# Editing a minibinder against LOB domain-containing protein 9

The target is LOB domain-containing protein 9 from Arabidopsis thaliana. Its binding site is a largely helical surface where hydrophobic side chains lie among charged and polar ones.

Target sequence: MDVSRVNVKRAPCALCTTKNKRCPKKCDFAPYFPAERKGEYENAHKLFGTSNIIKMMRFASKDKQRDMLASSILMEGDAWKKDPARGGFGMIQKLKWQIELRKIYLNELKEKIKVEKEKTELRL

Starting binder, 77 residues: SDPMLEKIAELKEAVENAEDPEEQEEAIEDLEDLMAEYNEKKDEYSDPQAMADFAQIVYLLVQADKKLIGFLDELAQ

Backbone model:
Amino acid sequence: MDVSRVNVKRAPCALCTTKNKRCPKKCDFAPYFPAERKGEYENAHKLFGTSNIIKMMRFASKDKQRDMLASSILMEGDAWKKDPARGGFGMIQKLKWQIELRKIYLNELKEKIKVEKEKTELRL
Amino acid sequence: SDPMLEKIAELKEAVENAEDPEEQEEAIEDLEDLMAEYNEKKDEYSDPQAMADFAQIVYLLVQADKKLIGFLDELAQ
Repeated sequence: MDVSRVNVKRAPCALCTTKNKRCPKKCDFAPYFPAERKGEYENAHKLFGTSNIIKMMRFASKDKQRDMLASSILMEGDAWKKDPARGGFGMIQKLKWQIELRKIYLNELKEKIKVEKEKTELRL
Repeated sequence: SDPMLEKIAELKEAVENAEDPEEQEEAIEDLEDLMAEYNEKKDEYSDPQAMADFAQIVYLLVQADKKLIGFLDELAQ
């Protein structure tokens, strides 16, 4: 093995790769869209467009929401891949229904706790 | 300034700091209200700021739901 073989540098990030651009050493997007997530990024690119993704990330950078936004962009792209007819809208509707069911369950638990508190208070 | 982004930052803190299912439910209700406010403005979807706000609201709803599930599981034990 050639001893001059250096450690493998970070692969070009998914954003730069998708745009066929050289990924600079200190790429602003590499921490958020690493090469390992290229498949997810491709779906987000198809949904949002890389130009819009860049603009979206710029709006978040100064308000400490950059990690959260990048995760959401990738999550919505993945949801779109799984359900192209509904995409992110389908994910939101499913989430709303799940949350509604959980709110109903919470109210049931609250009622059980209230009944147990009334039993305890009556025994004091 | 971006008042939507300020609301999102406040709700991020609410989701992260909720200590029981009631507090998390309140954060979820506030996020749902913010989503409704966004939907009234969604004809501006070509605006990257609006896209970013929408994406962040959705992310927070998912996180709040995950935490709510955890709280409910603890209460049911």

The binder has three helices. Helix 3 makes most of the contact, running from target M56 and F59, past M68 and S72, to I99, R102 and L106. Helices 1 and 2 touch the edges of this strip.

Every structure and every shift in binding described here comes from computation, not experiment. Each mutant is made from, and compared with, the best design so far, called the template.

## D53L

Predicted affinity increases greatly with D53L. The aspartate on binder helix 3 has no stable partner, whereas leucine rests against target F59, which binder D2 and L5 now also reach. Replacing a charge with a hydrocarbon probably lets a hydrophobic cluster close around the aromatic ring. This mutant becomes the template.

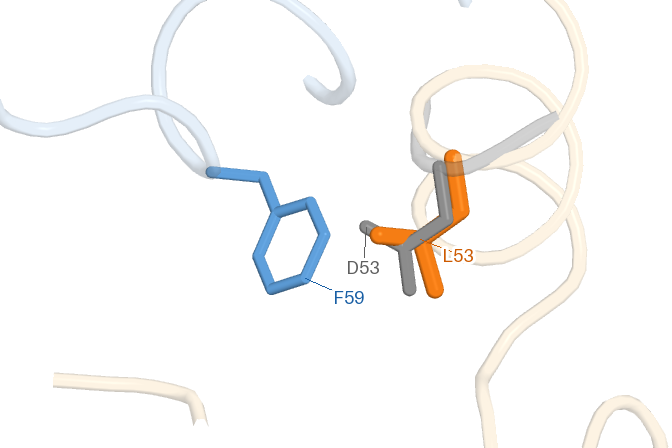
D53L beside target F59, with the old side chain gray, the new one orange and the target blue. Each close-up shows one of several predicted models, with close polar atoms joined by dashes; a bond that most other predictions lack is treated as absent in the text.

## L5I

The modelled interface deteriorates with L5I. On binder helix 1, isoleucine still meets target F59 but loses leucine's contact and backbone hydrogen bond with target Q65. The two side chains are isomers, so branching closer to the backbone may simply fit less well. The template keeps L5.

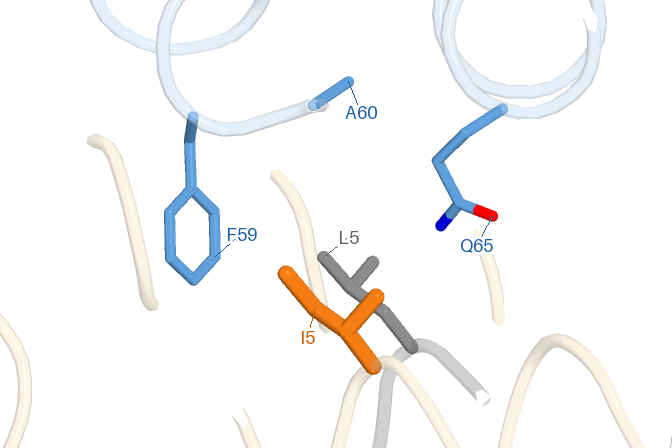
L5I with target F59, A60 and Q65.

## E22Q+A52Y+D65I+I69W

Together, E22Q+A52Y+D65I+I69W are predicted to be very damaging and are dropped. Binder I65 cannot keep aspartate's salt bridge to target R102, while Y52 and W69 bring large rings into already occupied areas. The binder shifts, and its D2 and L5 leave target F59. Crowding is plausible, but no single edit can be blamed.

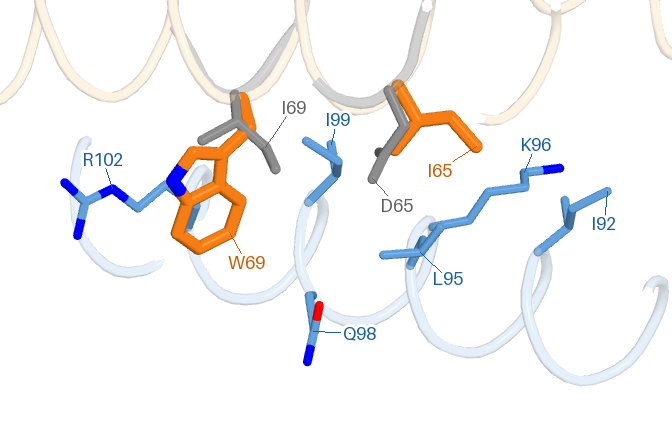
D65I and I69W near target L95, I99 and R102, with the old binder laid onto the new pose.

## Q49F+M51F+L53M+V62W

Q49F+M51F+L53M+V62W is far inferior by the score, and the template stands. Before editing, these helix 3 positions meet target F48, N52, M56, F59 and M75. The mutant cannot be placed reliably on the target, so its contacts are unknown. The added rings may be too bulky for this face.

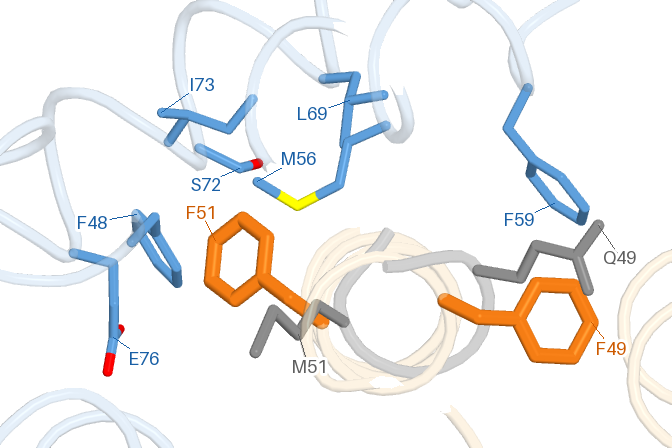
M51F and Q49F with target residues including F48, M56 and F59.

## A55L+Q56M

With A55L+Q56M, the modelled interface improves. Binder A55 touches only target S72, but leucine extends to target F48, M56, I73 and E76. Binder M56 keeps glutamine's partners, target M68 and L69, and its less polar chain should suit them. The pose also shifts, pairing binder E25 and E32 with target K103 and K96 in salt bridges. Both edits enter the template, their separate contributions unknown.

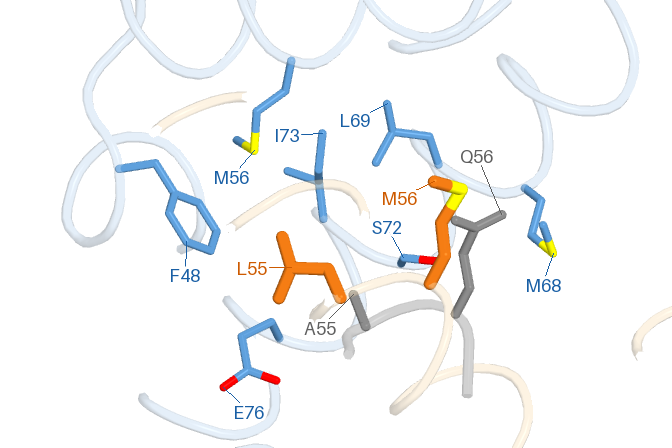
Q56M and A55L among target F48, M56, M68, L69 and I73.

## Y38I+P48G+Q49E+Y59G

Predicted binding is reduced by Y38I+P48G+Q49E+Y59G. Binder Y59 lies across target M68, S71, S72 and M75, while glycine only grazes the last two. Binder G48 loses proline's contact with target K55, E49 stays on target F59, and binder position 38 remains outside the interface. The glycines may also loosen helix 3. The template is unchanged.

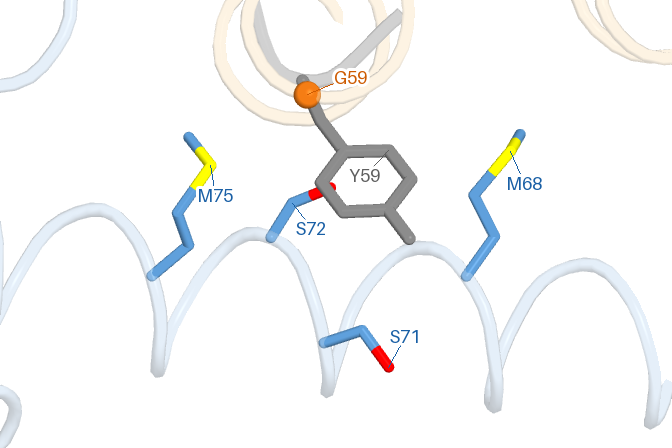
Y59G opposite target M68, S71, S72 and M75.

## P48G+Q49E+Y59H+D65M

The mutant P48G+Q49E+Y59H+D65M is inferior by the score and is set aside. Binder H59 hydrogen-bonds to target E76, and binder M65 trades a salt bridge with target K96 for added contact with I92. Binder G48 again loses target K55. New hydrogen bonds do not guarantee a gain, particularly when other edits accompany them.

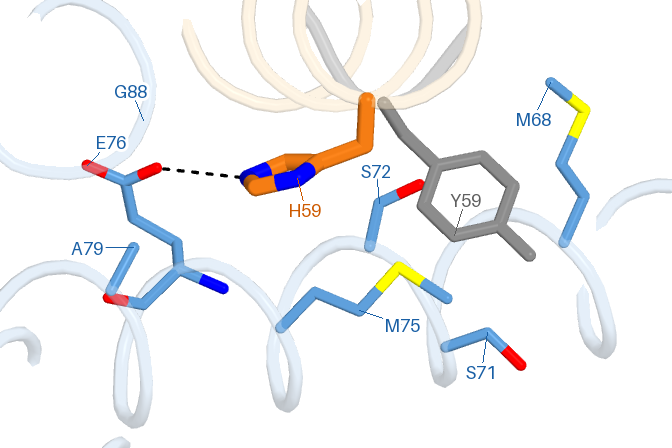
Y59H with target S72, M75, E76 and their neighbors.

## M56W+Y59F

Predicted affinity decreases with M56W+Y59F. Binder W56 reaches beyond methionine's partners to target F59, A60 and Q65, while binder F59 keeps tyrosine's contacts. Meanwhile, binder D2, E6 and I8 lose their hold on the target. The tryptophan may gain its surface by displacing the start of helix 1. Neither edit is kept.

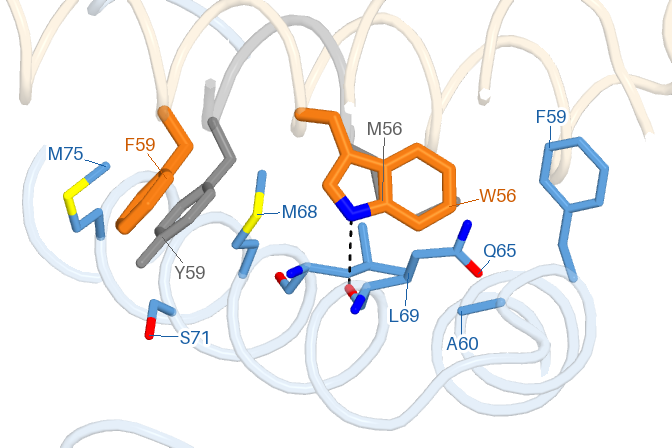
M56W and Y59F near target F59, Q65, M68 and M75.

## L5M+Y59I+L60I+L68A

L5M+Y59I+L60I+L68A is predicted to be damaging, so the template stays. Binder A68 hardly reaches target I99, which leucine covers, and binder I59 lacks tyrosine's contact with target S71. Binder M5 and I60 retain target F59 and M68, respectively. Lost hydrophobic coverage could contribute, though the edits cannot be separated.

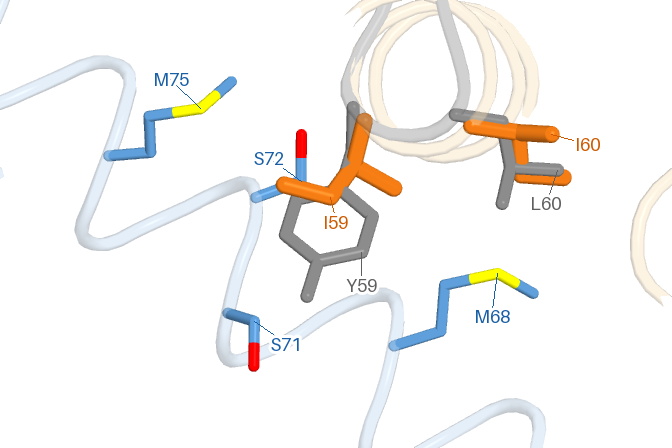
Y59I and L60I beside target M68, S71, S72 and M75.

## K12W+K66F+I69Y+A76W

The modelled interface deteriorates sharply with K12W+K66F+I69Y+A76W. Binder Y69 hydrogen-bonds to target R102 but gives up isoleucine's contacts with target L95 and I99, and binder F66 only brushes L95. Binder W12 adds target K64, and binder W76 hydrogen-bonds to target Y105. These peripheral gains apparently cannot repay the losses around L95, and the mutant is discarded.

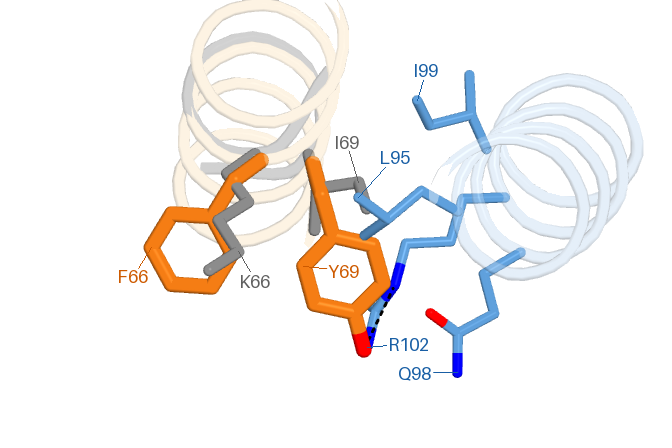
I69Y and K66F with target L95, Q98, I99 and R102.

## V58M+L72Y

V58M+L72Y reduces predicted binding and is not adopted. Binder M58 exchanges target G88 for K96, while binder Y72 leaves target R102 and extends to L109, K110 and I113. The pose moves, taking binder I8 and K12 off target M68. Longer reach here seems to cost fit elsewhere.

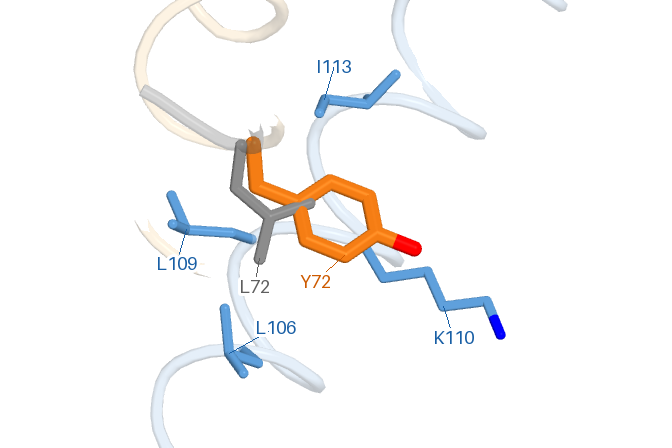
L72Y near target L106, L109, K110 and I113, with the old binder superimposed on the new pose.

## P48T

Predicted affinity decreases steeply with P48T. At the start of binder helix 3, threonine keeps proline's contact with target K55 and adds N52, so local contacts do not explain the drop. Salt bridges to target K62, K96 and K103 disappear, suggesting that proline's rigid ring helps position the whole binder. P48 stays.

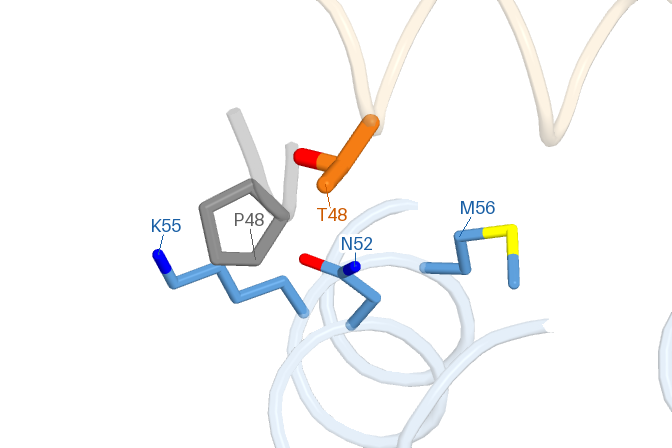
P48T beside target N52, K55 and M56.

## I69Q

The single edit I69Q is predicted to be highly damaging. Binder I69 nestles among target L95, Q98, I99 and R102, whereas glutamine retains only R102, with a hydrogen bond. A compact hydrophobic group probably suits this spot best, consistent with the earlier mutants carrying tryptophan or tyrosine here. The template retains isoleucine.

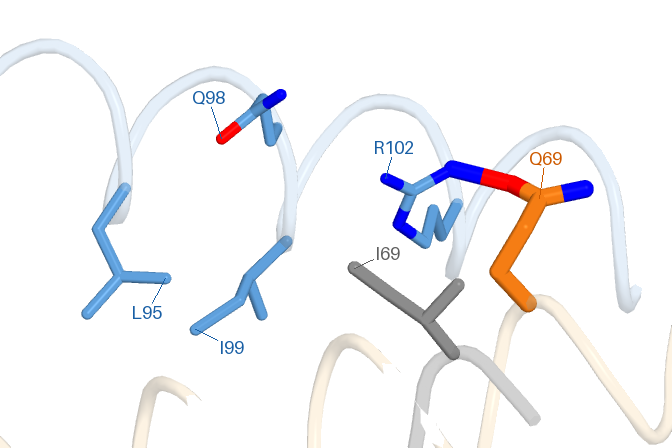
I69Q among target L95, Q98, I99 and R102.

## V62L

V62L is far inferior by the score and is rejected. Midway along binder helix 3, valine fits among target M75, M91, I92 and L95. Leucine loses L95, and the nearby salt bridge between binder D65 and target K96 breaks. Since both side chains are hydrophobic, size and shape are the likely issue.

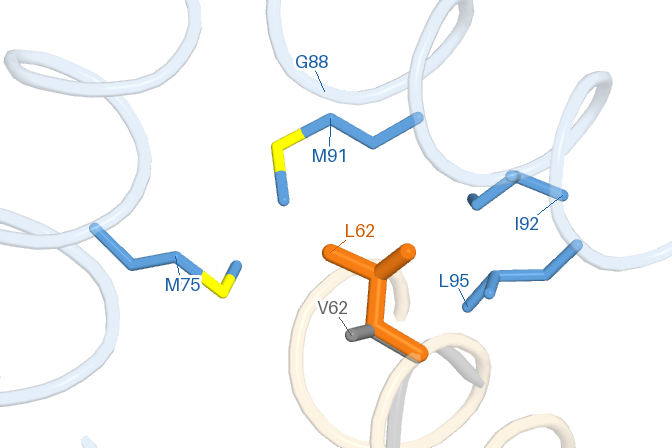
V62L surrounded by target M75, G88, M91, I92 and L95.

## P48M

Predicted binding is reduced with P48M. Methionine touches target N52 and M56 as well as proline's partner, K55, yet binder E25 and E32 lose their salt bridges. As with threonine, extra local contact seems a poor exchange for proline's backbone constraint. The edit is left behind.

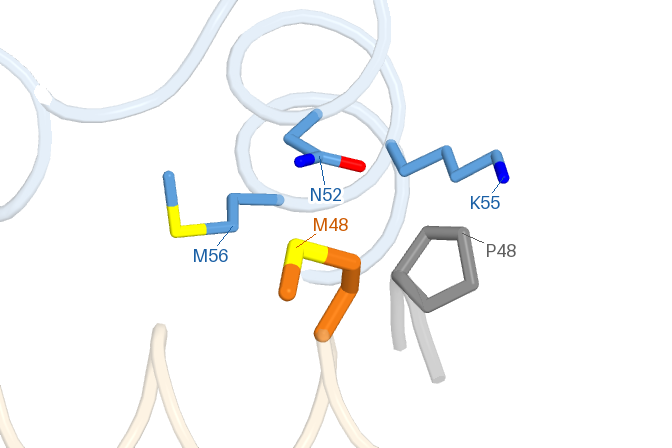
P48M next to target N52, K55 and M56.

## Q49E+V58Q+Y59A+D65M

The modelled interface improves slightly with Q49E+V58Q+Y59A+D65M, which becomes the template. Binder Q58 keeps valine's contacts with target G88 and I92 and adds a hydrogen bond to target E76. Binder A59 retains target S72 and M75 but loses M68 and S71, and binder E49 stays against target F59. Binder M65 gives up aspartate's salt bridge and lies along target I92, L95, K96 and I99, a mostly hydrophobic patch that plausibly suits it. Q49E and D65M also occur in inferior mutants, and no edit earns the credit alone.

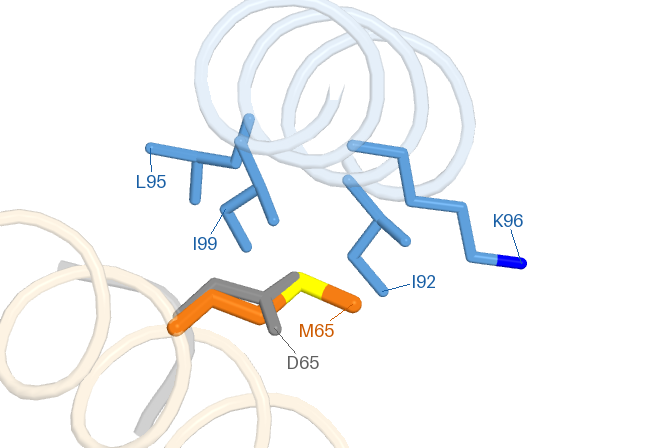
D65M with target I92, L95, K96 and I99.

## G70D

G70D is predicted to be tolerated, with essentially no change. Neither glycine nor aspartate at this helix 3 position makes lasting contact with the target, which probably explains the indifference. The template keeps G70.

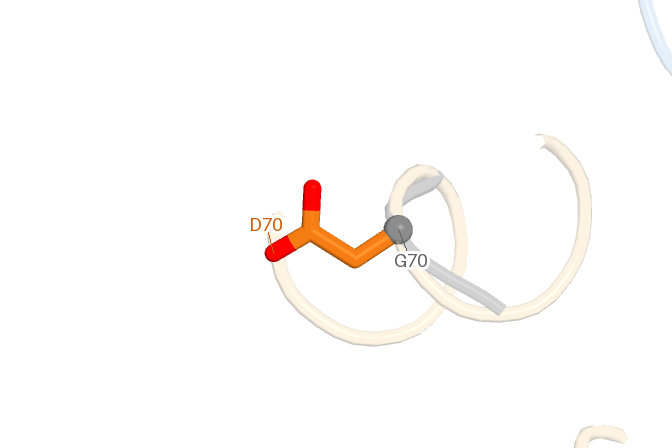
G70D, with no target residue near enough to draw.

## K42A+E49Q+L55A+A59Y

Predicted binding is about unchanged by K42A+E49Q+L55A+A59Y. Binder A55 surrenders leucine's broad contacts and touches only target S72, while binder Y59 regains target M68 and S71. Loss and gain may cancel. Binder position 49 still meets target F59, and position 42 has no steady partner in either form. The template stands.

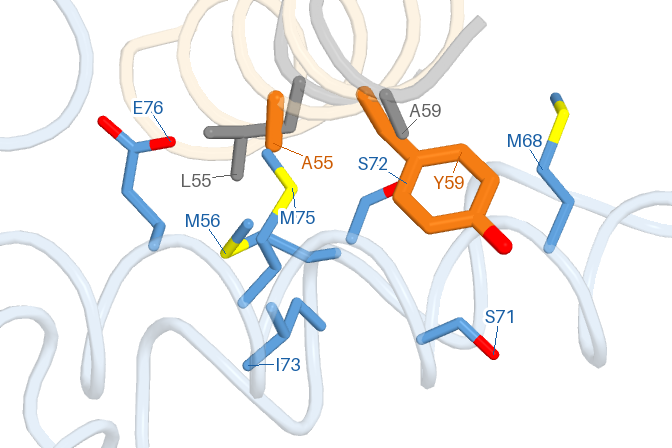
A59Y and L55A near target M56, M68, S72, I73 and M75.

## L75W

L75W leaves predicted affinity roughly level and is not carried forward. Near the end of binder helix 3, leucine and tryptophan both lean on target L106. The larger ring finds no further partner, suggesting an open edge with room for bulk but little use for it.

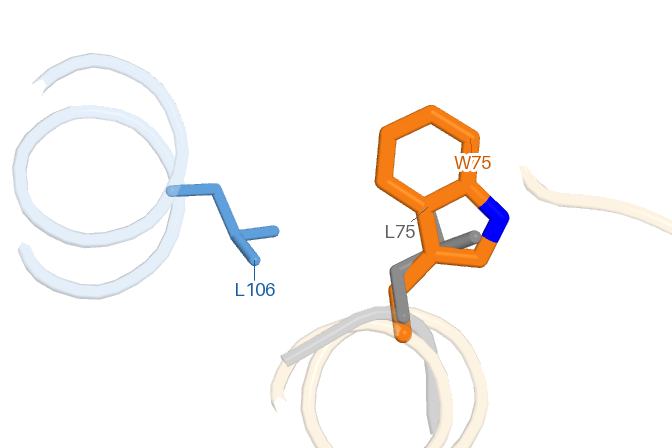
L75W beside target L106.

## The resulting design

The best design carries Q49E+D53L+A55L+Q56M+V58Q+Y59A+D65M, all on helix 3. It is far superior to the start by the score, and its interface is predicted with confidence.

Final sequence: SDPMLEKIAELKEAVENAEDPEEQEEAIEDLEDLMAEYNEKKDEYSDPEAMALFLMIQALLVQAMKKLIGFLDELAQ

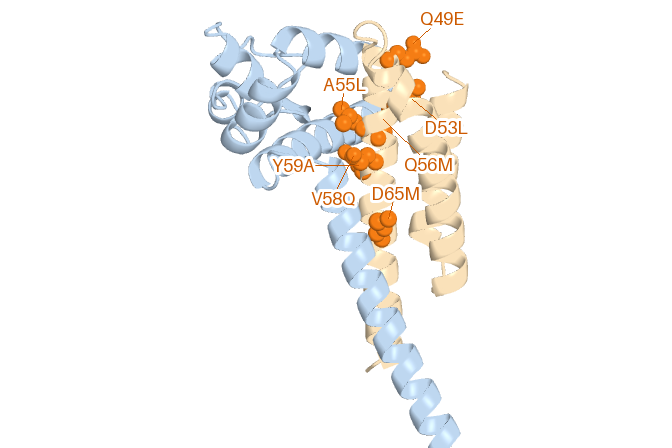
The whole final complex, with the target pale blue, the binder pale orange and side chains that differ from the start as orange spheres.

## What this target wants from a binder

The predictions favor a helix with a closely fitted hydrophobic face. The clearest gain is leucine at binder position 53, which joins binder L5 around target F59. Leucine at 55 and methionine at 56 are favored as a pair, covering target F48, M56, M68, L69 and I73, although alanine at 55 is tolerated in a mutant that also restores tyrosine at 59.

Farther along the binder, the predictions favor valine at 62, against target M75, M91 and L95, and isoleucine at 69, against target I99 and R102. Proline is preferred at binder position 48. Glutamine at 58, reaching target E76, and methionine at 65 have weaker support, as parts of one slightly improved combination. On helix 2, binder E25 and E32 complement target K103 and K96, though neither is tested directly.

The predictions argue against replacing binder P48, putting a polar side chain at 69, or assuming that similar hydrophobic residues are interchangeable at 5 and 62. Adding several aromatic rings at once also fares badly. A new contact or hydrogen bond tends to be favored only when the rest of the interface keeps its fit.